Biochemist: The target is a putative ModE-family transcriptional regulator from Pseudomonadota: MMNDPRISLRLHFESGLTFGRGKADLLQAIDEEGSISAAGRRMGMSYRRAWSLVEEMNLHFATPLVDSSRGGAKGGGAQLTERGRQALSDYRALEALLRDQGAGLLARLRGSQRSASS

The starting binder is a 115-residue nanobody: QVQLQESGGGLVQAGGSLRLSCAVSGIESNKRLGYWYRQAPGKQRELVAIIISKKITWYADSAKGRFTISRDNTKNTVYLQMDNLKPEDTAVYYCNAETKSDTYWGQGTQVTVSS

Where do they meet?

Structural biologist: Every structure and binding verdict here comes from computation rather than experiment. Numbering runs sequentially along each chain, without an antibody scheme. The site is mostly helical, covering target Gln28, Asp31 and Glu32 and a stretch from Arg85 to Gln101.

The binder's CDR2 lays Ile50, Ile52, Ile56 and Trp58 across these helices, while its Ser53 hydrogen-bonds to target Asp31. In CDR1, Leu33 rests on target Arg92, and Tyr35 meets target Ala96 and Arg99. Framework Tyr37, Gln44, Arg45 and Leu47 cover target Leu97, Asp100 and Gln101, and CDR3 Glu98 pairs with target Arg99.

Biochemist: The first round combines L33N and I56F. What is the predicted consequence for target engagement?

Structural biologist: Probably far weaker engagement. Binder Leu33 lies against target Arg92, and binder Ile56 against target Asp31 and Arg85, but the variant cannot be placed reliably. Lost nonpolar contact at 33 or crowding at 56 could be responsible. The starting design remains the parent sequence, the best so far on which each round builds.

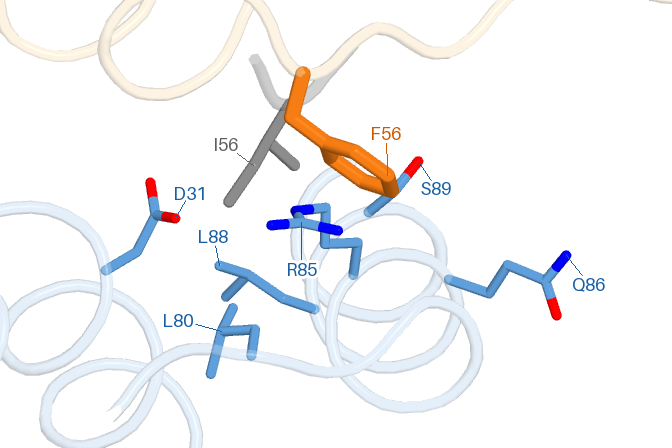
Binder I56F, old side chain gray and new orange, with target residues including Asp31, Arg85 and Leu88 in blue. Each close-up shows one of several predicted models, with close polar atoms joined by dashes; the discussion ignores those that don't recur across predictions.

Biochemist: Say I56E goes in alone. Gain, loss or no real change?

Structural biologist: A large predicted loss, again without a dependable binding pose. Glutamate might pair with target Arg85, but it also brings negative charge toward target Asp31. Repulsion and the cost of burying a carboxylate plausibly dominate.

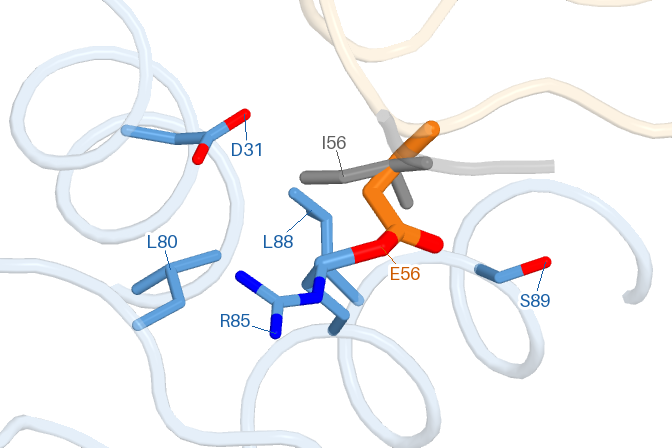
Binder I56E near target Asp31, Arg85 and Leu88.

Biochemist: I need something at least as good as the parent sequence. Does L33I clear that bar?

Structural biologist: Yes, it is predicted to surpass it. Isoleucine keeps the contact with target Arg92 and adds one with target Gln28. Branching closer to the backbone seems to suit this surface. L33I is carried forward.

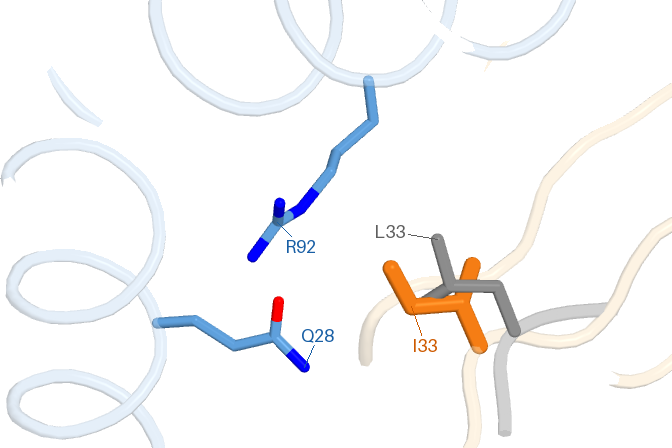
Binder L33I beside target Gln28 and Arg92.

Biochemist: Tell me plainly whether T57N helps or harms.

Structural biologist: It harms predicted binding. Threonine and asparagine both merely graze target Ser89, so the contacts don't explain the loss.

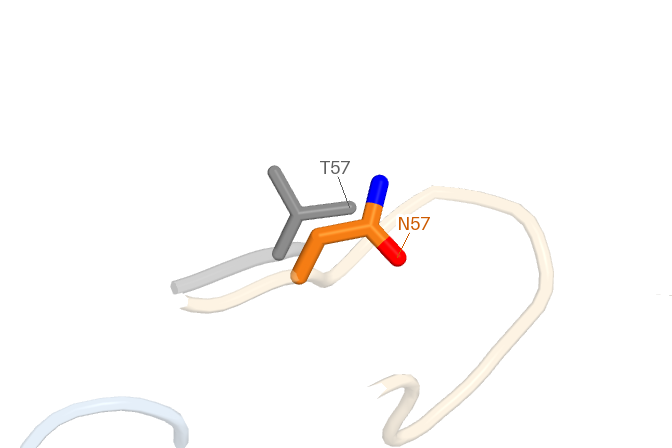
Binder T57N, with no target residue close enough to draw.

Biochemist: Is the I52L variant stronger or weaker than the parent sequence?

Structural biologist: Weaker, as modelled. Binder Ile52 nestles among target Gln28, Leu88, Ser89 and Arg92, and leucine loses touch with Ser89. Since the two side chains are isomers, shape appears to matter here beyond hydrophobicity.

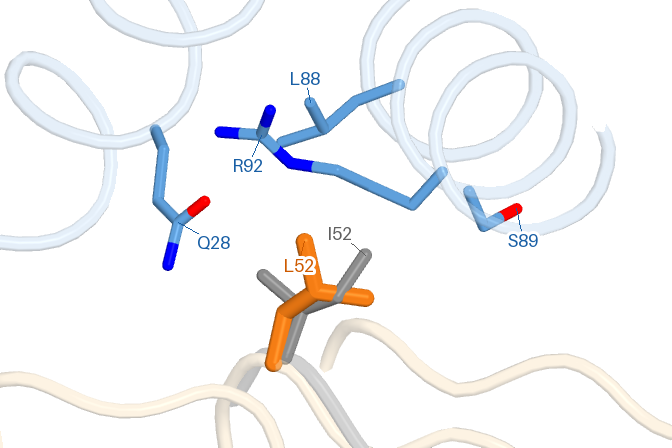
Binder I52L among target Gln28, Leu88, Ser89 and Arg92.

Biochemist: Will the target be bound less tightly after I56W with E98D?

Structural biologist: Yes, far less tightly, by prediction. In the parent sequence, Ile56 contacts target Asp31, Arg85 and Ser89, and Glu98 forms a salt bridge with target Arg99. The variant has no trustworthy pose. I suspect tryptophan's bulk, though this round cannot separate the mutations.

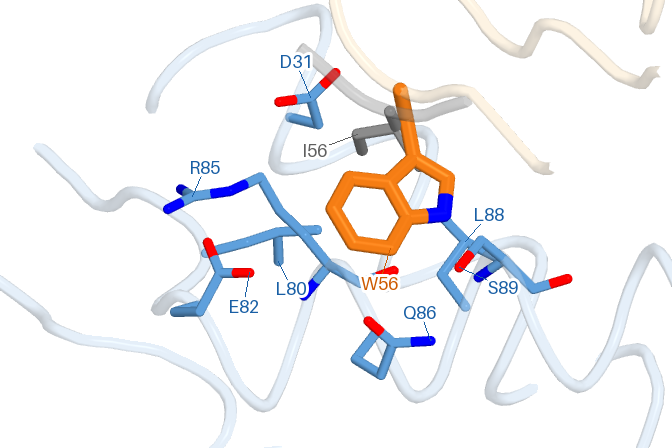
Binder I56W, laid onto the earlier design's pose, near target Asp31, Arg85 and Ser89.

Biochemist: What should Y35E do to engagement?

Structural biologist: Probably weaken it greatly. Binder Tyr35 covers target Ala96, and glutamate trades that for a salt bridge with target Arg99. Binder Arg32 also gains contact with target Glu32. Stripping water from a charge beside the nonpolar alanine may cost more than these contacts repay.

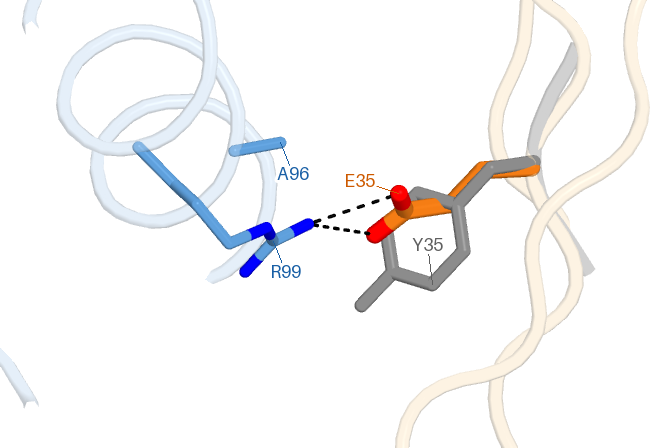
Binder Y35E beside target Ala96 and Arg99.

Biochemist: Suppose Y35F and I52M go in together. Gain, loss or neither?

Structural biologist: A large computed loss. Binder Phe35 still covers target Ala96. Binder Met52 keeps target Leu88, Ser89 and Arg92, while its packing against Gln28 gives way to a backbone hydrogen bond, and binder Ile56 picks up target Leu88. Those contacts hardly explain the drop. Methionine's flexibility may be costly, but neither mutation is isolated.

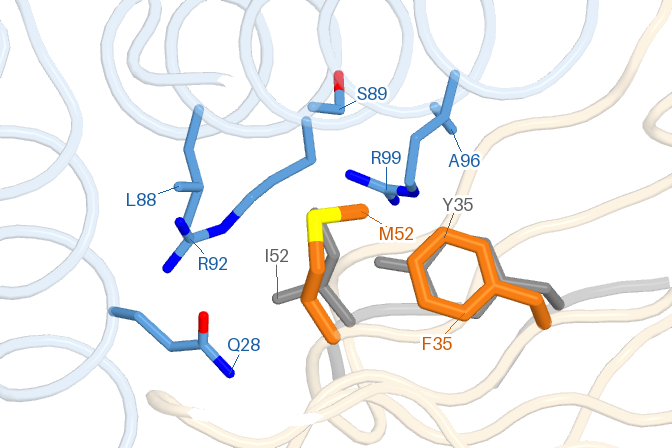
Binder I52M and Y35F with target Gln28, Leu88, Ser89, Arg92, Ala96 and Arg99.

Biochemist: Is N30S at least as good as the parent sequence?

Structural biologist: Yes, it is expected to match it. Asn30 in CDR1 only brushes target Glu32 and Arg42, and serine makes no lasting contact, which suggests a peripheral position. Binder Ile56 again reaches target Leu88, but with no overall gain the mutation isn't kept.

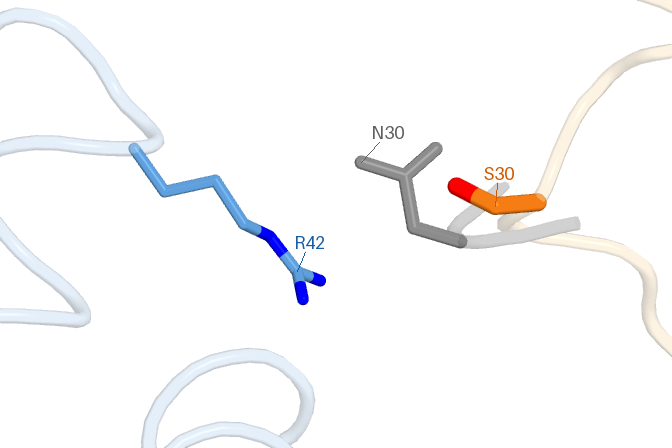
Binder N30S near target Arg42.

Biochemist: Does I33S help or harm?

Structural biologist: It badly harms predicted binding. Isoleucine leans on target Gln28 and Arg92, whereas serine scarcely reaches Arg92. The position seems to need enough nonpolar bulk to meet the carbon stems of those long polar side chains.

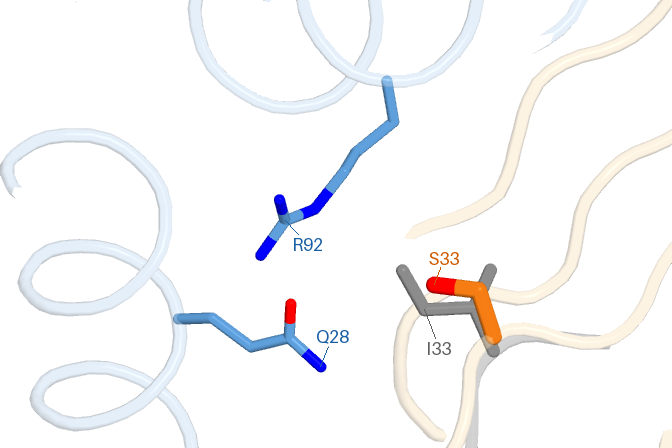
Binder I33S beside target Gln28 and Arg92.

Biochemist: Does I56T make a stronger or weaker binder?

Structural biologist: Stronger, in the prediction. Isoleucine presses against target Asp31, Arg85 and Ser89. Threonine hydrogen-bonds to that aspartate and sits against target Arg85 and Leu88. It retains a compact, branched shape while offering the carboxylate a hydroxyl, which probably explains the gain. I56T joins L33I in the parent sequence.

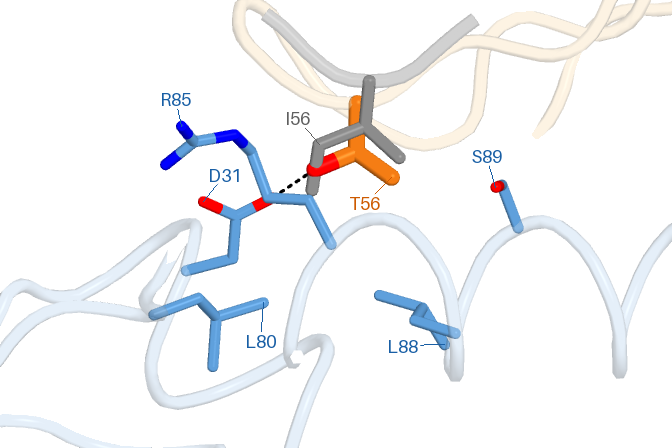
Binder I56T among target Asp31, Arg85, Leu88 and Ser89.

Biochemist: Will I50L loosen the hold on the target?

Structural biologist: No, the modelled hold is about equally tight. Both side chains cover target Ala93, and leucine also reaches target Arg92 without evident benefit. Binder Ile50 stays, though its position seems more forgiving than 52.

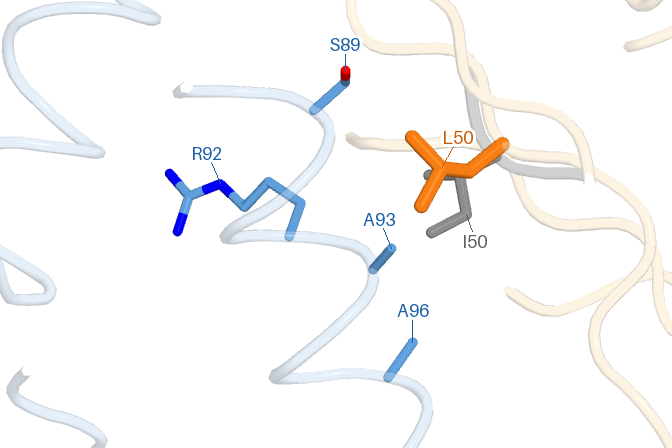
Binder I50L near target Ser89, Arg92, Ala93 and Ala96.

Biochemist: What do you predict for engagement with K55R and T56I?

Structural biologist: Probably weaker engagement. Lys55 in CDR2 only skims target Asp31 and Arg85, while arginine forms a salt bridge with that aspartate. But restoring binder Ile56 removes the hydrogen bond to the same residue. Given threonine's advantage as a single mutation, the reversion is the likely cause.

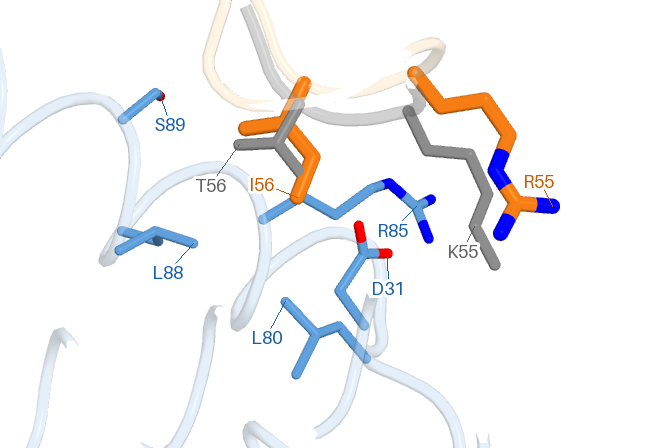
Binder T56I and K55R near target Asp31, Arg85 and Leu88.

Biochemist: And T57V: gain, loss or no real change?

Structural biologist: No real change is predicted. Valine, like threonine, hardly meets target Ser89, and a new salt bridge between binder Lys31 and target Glu33 brings no net benefit. Valine shares threonine's beta branching and asparagine doesn't, so the position may support the binder's own backbone shape. Threonine stays.

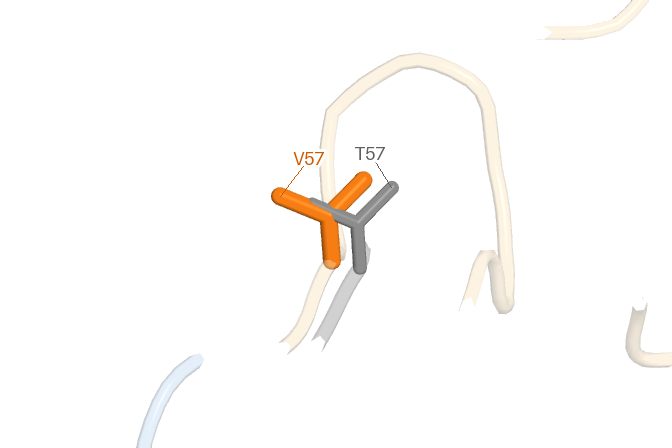
Binder T57V, with no target residue near enough to show.

Biochemist: Does K55R with E98D measure up to the parent sequence?

Structural biologist: Yes, it matches it in computed binding, though it isn't adopted. Binder Asp98 preserves the salt bridge to target Arg99. Binder Arg55 replaces lysine's glancing contacts with a close approach to the like charge of target Arg85. Aspartate's apparent tolerance here points toward tryptophan as the trouble in the I56W and E98D round.

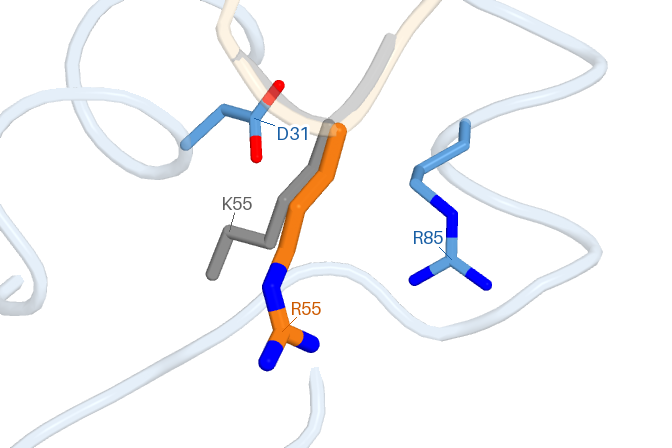
Binder K55R beside target Asp31 and Arg85.

Biochemist: Do Y35L and S53T together help or harm?

Structural biologist: They help predicted binding. Binder Thr53 keeps serine's hydrogen bond to target Asp31 and adds packing against target Asp31 and Glu32. Binder Leu35 loses tyrosine's hydrogen bond to target Arg99 and only grazes target Ala96. Threonine's extra methyl is a tempting explanation, but neither mutation is tried alone. Both are carried forward.

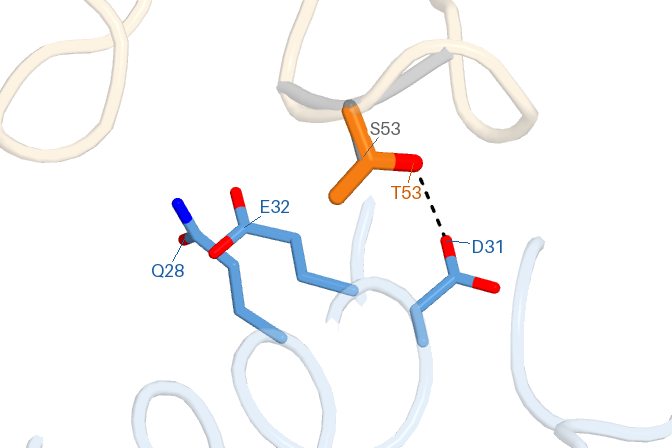
Binder S53T beside target Gln28, Asp31 and Glu32.

Biochemist: Will the target be held less tightly after T56N and W58T?

Structural biologist: Yes, much less tightly is the expectation. Binder Thr56 hydrogen-bonds to target Asp31 and touches target Arg85, Leu88 and Ser89, while binder Trp58 spans target Ser89 and Ala93. With both replaced, no convincing pose emerges. Losing the broad ring, the threonine's fit or both could account for it, and the pair is dropped.

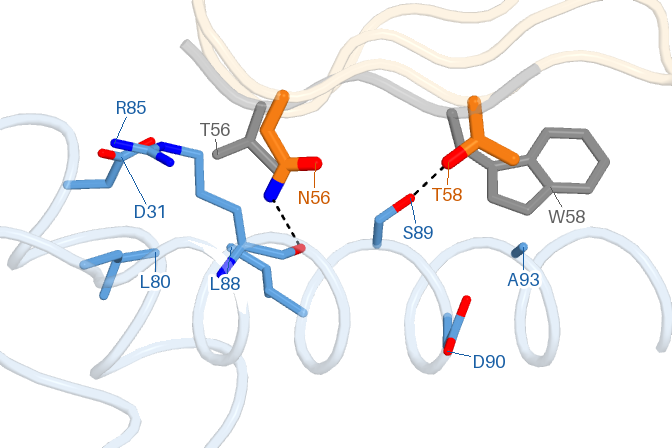
Binder T56N and W58T near target Asp31, Arg85, Ser89 and Ala93.

Biochemist: Which design comes out best overall?

Structural biologist: The one carrying L33I, Y35L, S53T and I56T, which has a confidently modelled interface and is predicted to bind far better than the start: QVQLQESGGGLVQAGGSLRLSCAVSGIESNKRIGLWYRQAPGKQRELVAIIITKKTTWYADSAKGRFTISRDNTKNTVYLQMDNLKPEDTAVYYCNAETKSDTYWGQGTQVTVSS

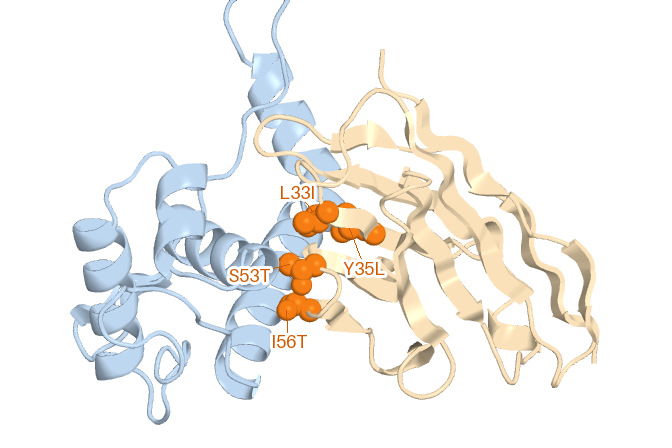
The whole final complex, target pale blue and binder pale orange, with side chains that differ from the start as orange spheres.

Biochemist: So what does this target want from a binder?

Structural biologist: The predictions favor a closely fitted CDR2. Its nonpolar core is Ile52 among target Gln28, Leu88, Ser89 and Arg92, with isoleucine or leucine at 50 and Trp58 over target Ala93. Beside that core, they favor compact hydroxyl-bearing side chains, with binder Thr53 and Thr56 both hydrogen-bonding to target Asp31.

They also favor a beta-branched residue at binder 57 and isoleucine at 33, although neither is among the final model's main contacts. Binder 35 need not be aromatic, at least alongside Thr53. An acidic residue at binder 98 pairs with target Arg99. Framework Tyr37 and Arg45 meet target Asp100, and framework Leu47 meets target Leu97, though no round tests those three.

In the binder, the predictions argue against glutamate at 35 or 56, serine at 33, leucine at 52 and asparagine at 57. Large rings at 56, methionine at 52 and a small residue at 58 also look risky, but only on the evidence of paired mutations. An added salt bridge never comes with a predicted gain here, so the better bet is to preserve snug packing and add hydrogen bonds that fit within it.